Side-chain swaps in a minibinder against bacterial RNA polymerase

The target is bacterial RNA polymerase, possibly just one domain of it: MHTDDRENIKATLAGDGEAYARLISRYQDKIGTRMWHFTRDQGIWEELVQDVFVEAYTSLRGFKGKAPFGHWLNRIATRVGYRFWKKRDTTNQTSHLDESTEHKIAAPTSASEDISPKEAADLIHSQLAQLPPRDRLVLSLIYLEQASIAEAAQLSGWSQSMVKVQAYRARKKLKRLLEKEQKND

The starting binder is: MSKKEKLYELIADGLMIFMPYDIYKEELEELKESGGDEERIKELEKILEWMEKLFKQIKKEVEELQ

Every structure and binding change described here is computed, and none has been measured.

Compared with the starting binder, the first parent sequence, is the L54Y variant a gain, a loss or neutral in predicted binding?

Result: A large loss. L54, on the binder's second helix, rests against target P117. With tyrosine there, the binder cannot be placed reliably on the target. The bigger, more polar ring may not fit where leucine does, and L54 stays.

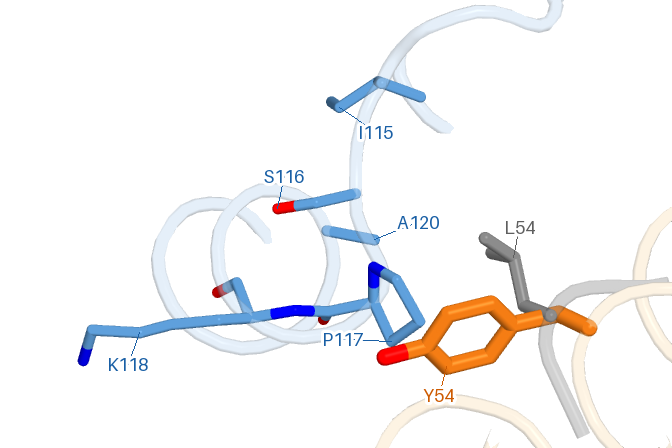
L54Y near target I115, P117 and K118, laid onto the parent's pose, with the old side chain gray, the new one orange and target residues blue. Only one of the repeated predictions is pictured each time, with dashes for its possible hydrogen bonds; some don't hold up in repeat predictions, and the text doesn't count them.

Is predicted binding preserved, improved or reduced following M19Q?

Result: Sharply reduced. M19, on the binder's first helix, lies against target L128, L139, Y143, L144 and L174, a largely hydrophobic patch. The glutamine variant has no dependable bound arrangement. Glutamine is similar in length, but its amide probably gives up water here without finding good hydrogen-bond partners. The swap is dropped.

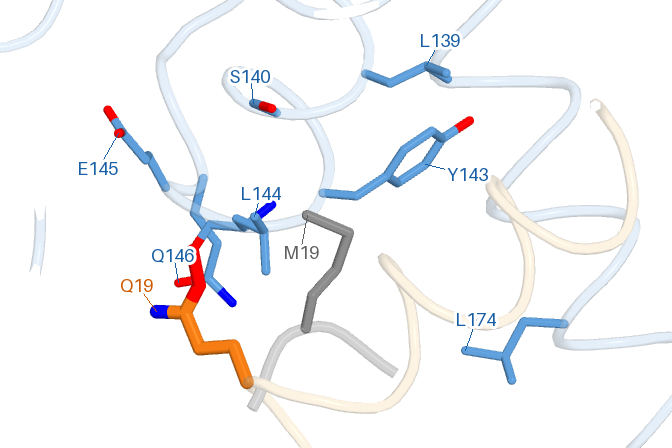
M19Q with target L139, Y143, L144 and L174.

Would you expect the M16Q variant to bind less or more avidly than the parent sequence?

Result: Far less avidly, by prediction. One turn before M19, the binder's M16 nestles against A121, I124 and H125 of a target helix. Glutamine leaves the binder's position uncertain, suggesting that this surface also needs a nonpolar partner. M16 is retained.

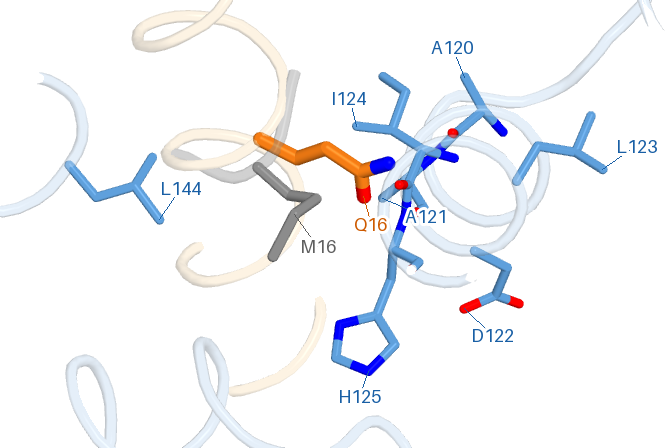
M16Q laid onto the parent's pose, near target A121, I124 and H125.

Suppose L15R were present. Would the binder be predicted to become a poorer one?

Result: No, a better one. L15, on the first helix, only grazes target T33, H37 and L144. Arginine lies against target L144 and Q146 and hydrogen bonds to the L144 backbone. Its long stem and polar tip seem to make use of a site that leucine hardly reaches. Binder A12, P20 and Y24 lose their packing with target W36, L178 and K175 respectively, yet the variant comes out ahead and becomes the parent sequence.

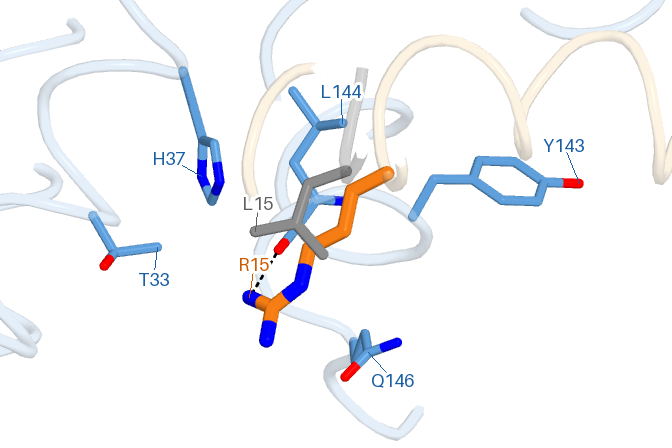
L15R among target T33, H37, L144 and Q146.

If you tried K53R, what would you anticipate for modelled binding?

Result: Essentially no change. K53, on the second helix, has no lasting contact with the target. Arginine forms a salt bridge with target D114, and binder W50 picks up target I105 and A107. The added contacts bring no clear benefit, perhaps because a salt bridge exposed to water is worth little. The parent keeps K53.

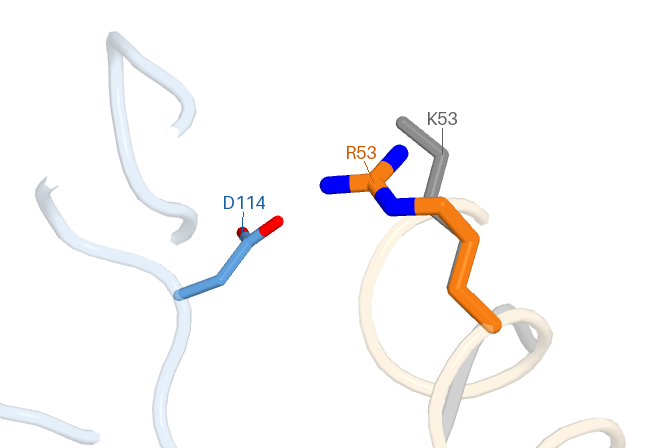
K53R beside target D114.

Label the A12Y variant as gain, loss or neutral with respect to predicted binding.

Result: Gain. The small A12, on the first helix, merely brushes target W36 and H37. Tyrosine packs against target H37 and R40 and hydrogen bonds to target H125, apparently filling room that alanine leaves empty. Nearby, binder E9 moves its salt bridge from target K118 to target R40, while binder D13 gives up that arginine and rests against K118. The parent sequence now carries A12Y+L15R.

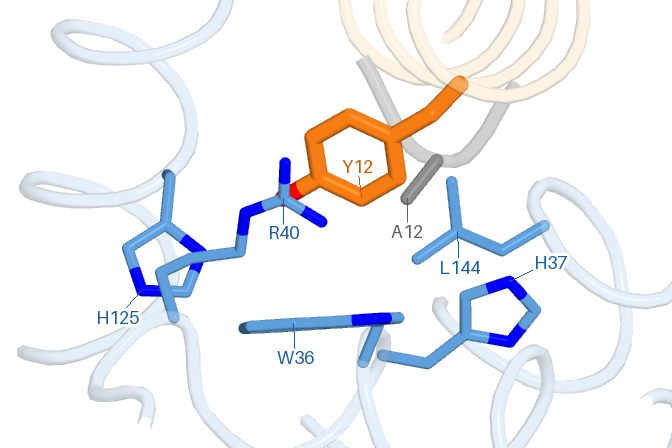
A12Y with target W36, H37, R40 and H125.

Does D13N preserve, improve or reduce computed binding?

Result: It preserves it. The binder's D13 touches target K118 and A121, whereas asparagine touches only A121, and binder Y8 loses its packing on target T33. The aspartate makes no salt bridge in this parent, which may be why its charge is dispensable. The swap is not adopted.

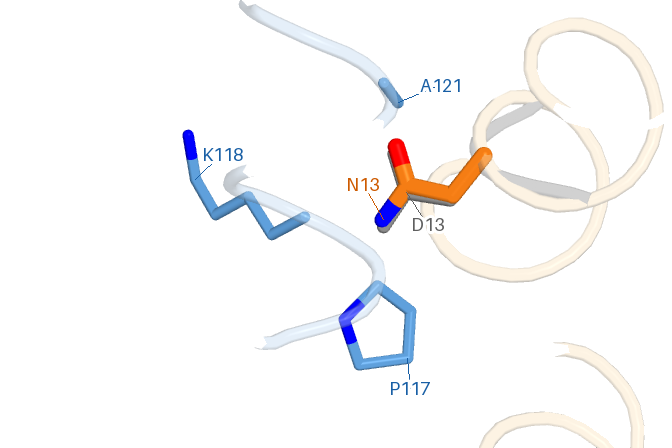
D13N near target P117, K118 and A121.

Is the R15L variant predicted to bind less or more avidly than the parent sequence?

Result: Much less avidly. In this parent, binder R15 packs against target L144 and Q146 and hydrogen bonds to both, through the backbone in the case of L144. Leucine's side chain can make neither bond, and no trustworthy complex emerges. This supports the value of a polar tip, though the contacts do not explain why the fall is so steep when the starting binder docked with leucine. R15 stays.

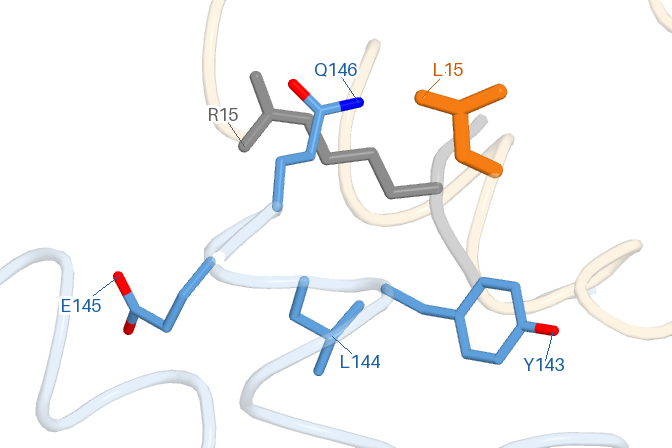
R15L laid onto the parent's pose, beside target Y143, L144 and Q146.

Suppose the binder carried Y8M. Would its modelled binding be poorer?

Result: No, about as good as before. Y8, early in the first helix, packs against target T33 and W36 and hydrogen bonds to the T33 backbone and to H37. Methionine keeps the packing without those bonds, and binder E9 and Y12 gain contact with target W36. Either the bonds matter little or the new packing makes up for them. The parent keeps Y8.

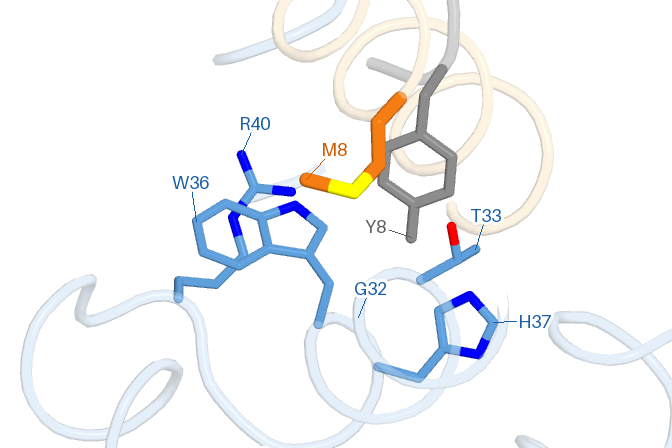
Y8M with target T33, W36 and H37.

What predicted effect on binding would you anticipate from F18Y?

Result: Hardly any. F18, on the first helix, leans on target Y143, and tyrosine does the same. The added hydroxyl finds no target partner, so it seems to offer nothing, and F18 remains.

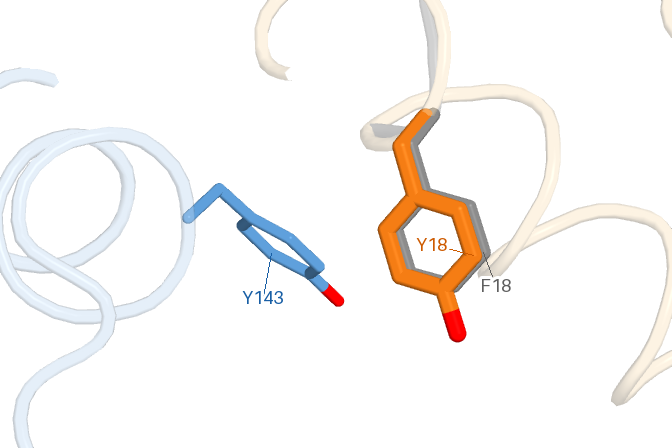
F18Y next to target Y143.

Does I17M count as a gain, a loss or neutral for computed binding?

Result: Neutral. The binder's I17 covers target P117, A120, A121 and I124, and methionine covers the same residues. This nonpolar surface appears to accept a branched or an unbranched hydrophobic side chain. The parent sequence is unchanged.

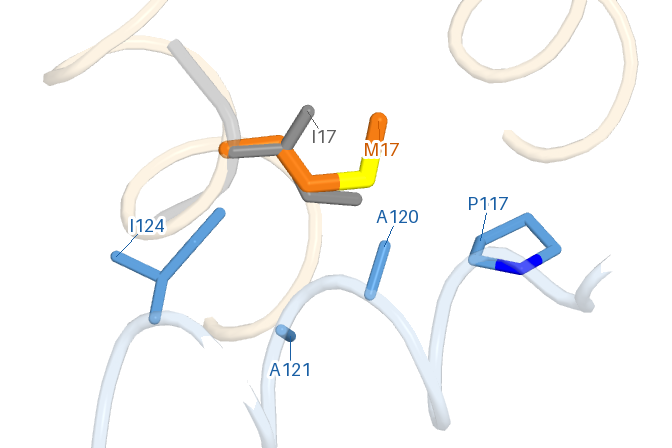
I17M against target P117, A120, A121 and I124.

Following K4M, is binding expected to be preserved, improved or reduced?

Result: Preserved. K4, near the start of the first helix, forms a salt bridge with target D29, while methionine makes no consistent target contact. A charge pair at the end of the interface evidently contributes little in the prediction. With nothing gained, K4 stays.

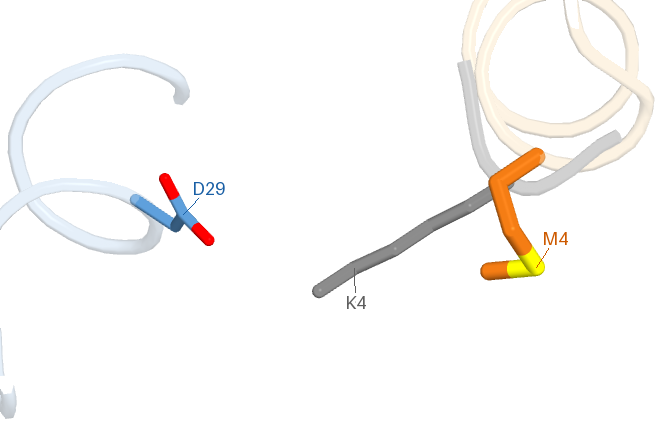
K4M near target D29.

Can you tell whether M19D is predicted to bind less or more avidly than the parent sequence?

Result: Far less avidly. The binder's M19 here contacts target L128, L139, Y143 and L174. Aspartate holds on to Y143 alone, and the binder shifts on the target. A short, charged side chain probably can neither fill this patch nor tolerate burial in it. Together with M19Q, this points to a need for hydrophobic character, and methionine is kept.

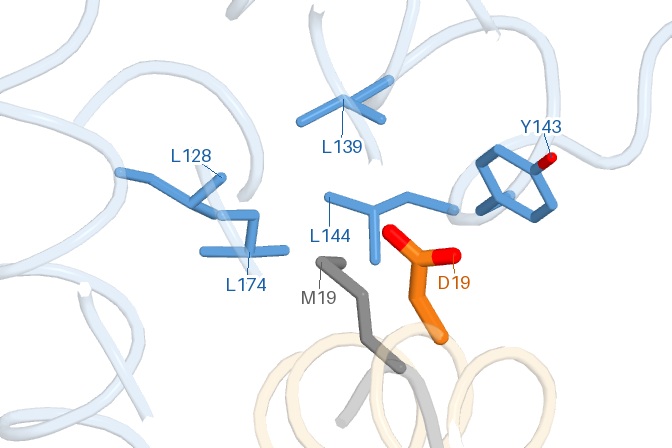
M19D with target L128, L139, Y143 and L174.

With F18L in place, would the prediction be for a poorer binder?

Result: No, a comparable one. Leucine touches target Y143 just as phenylalanine does, although binder I17 loses contact with target A121. Since phenylalanine, tyrosine and leucine fare alike, an aromatic ring seems unnecessary at binder position 18. The swap is set aside.

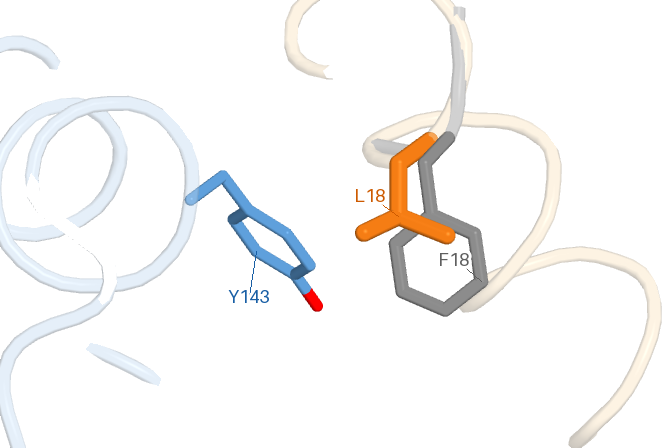
F18L next to target Y143.

If you tried I58L, what would you expect of modelled binding?

Result: Essentially no change. I58, on the second helix, rests on target P117, as does its isomer leucine. Binder P20 also regains contact with target L178, to no clear advantage. The exact branching at position 58 appears unimportant, and the parent keeps isoleucine.

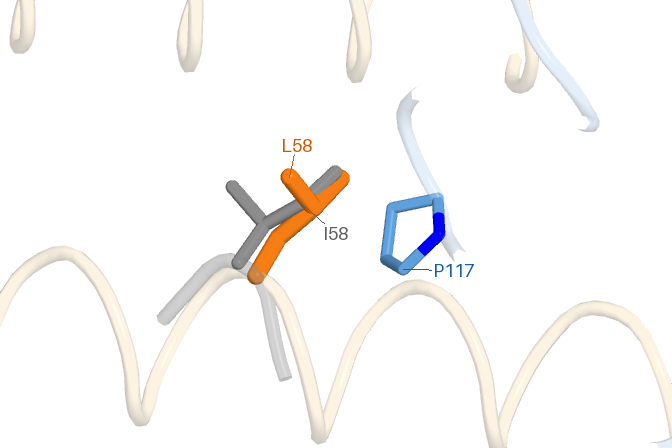
I58L against target P117.

Label R15K as gain, loss or neutral for predicted binding.

Result: Neutral. Like arginine, lysine packs against target L144 and Q146 and hydrogen bonds to the L144 backbone. It lacks the hydrogen bond to Q146, while binder P20 gains contact with target L178. Set beside the leucine variant, this suggests that what counts is a long, basic side chain able to reach the backbone. R15 is retained.

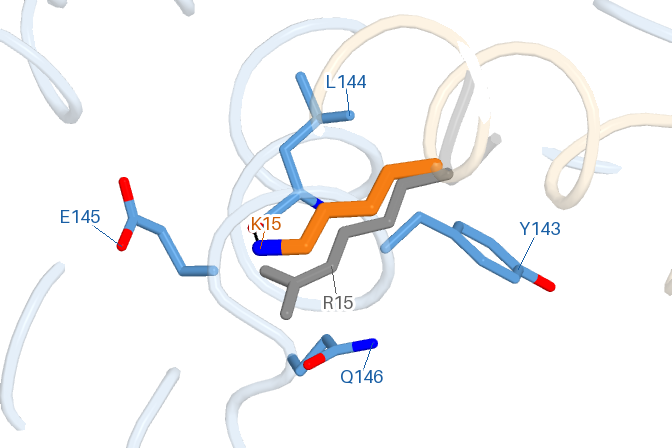
R15K with target Y143, L144 and Q146.

Is computed binding preserved, improved or reduced by Y24H?

Result: Preserved. Y24, late in the first helix, packs against target L178. Histidine keeps that contact and adds a hydrogen bond to target Q182, as does the binder's R40. Among other adjustments, binder E27 trades its salt bridge with target K175 for simple packing, and binder I17 loses target A121. The gains and losses may cancel, and Y24 stays.

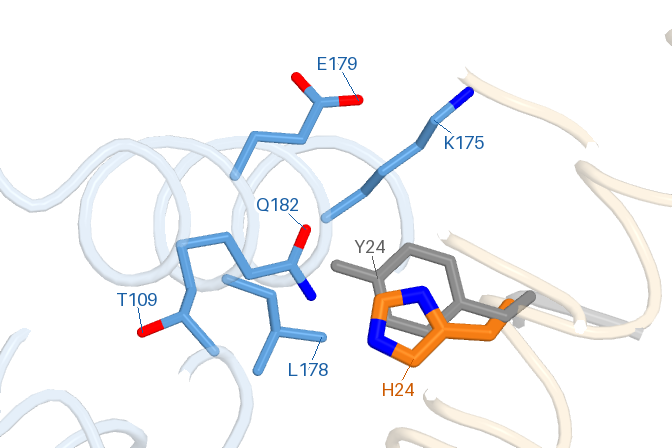
Y24H near target K175, L178 and Q182.

The best design overall is A12Y+L15R, which has a confidently modelled interface and is predicted to bind far better than the starting binder: MSKKEKLYELIYDGRMIFMPYDIYKEELEELKESGGDEERIKELEKILEWMEKLFKQIKKEVEELQ

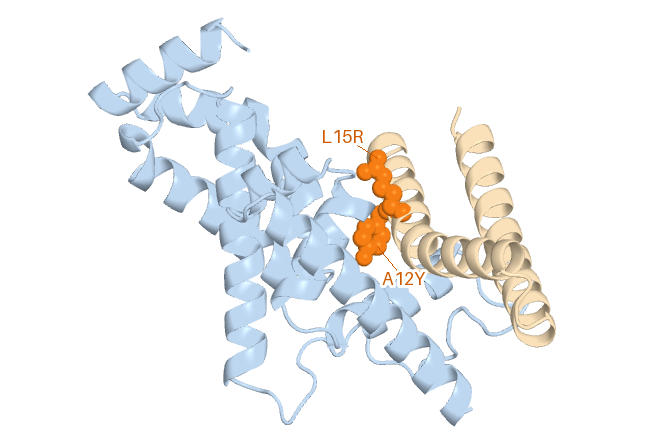
The whole final complex, with the target pale blue, the binder pale orange and the swapped side chains, Y12 and R15, as orange spheres.

The predictions favor a binder whose first helix presents a hydrophobic center to this target. Binder M16 sits against target A121, I124, H125, L128 and L144, and binder M19 against target L128, L139, Y143 and L174. Beside these, position 15 is best served by arginine or lysine reaching the target's L144 backbone, and position 12 by tyrosine rather than alanine, spanning target H37, R40 and H125. On the second helix, leucine suits position 54, against target P117.

There is more freedom at binder positions 8, 17, 18 and 58, where the other hydrophobic or aromatic side chains tried keep the packing, and at 24, which accepts histidine. Removing the charge at 4 or 13, or adding a salt bridge from 53, makes little predicted difference. What the predictions disfavor is glutamine at 16, glutamine or aspartate at 19, leucine at 15 and the bulkier tyrosine at 54.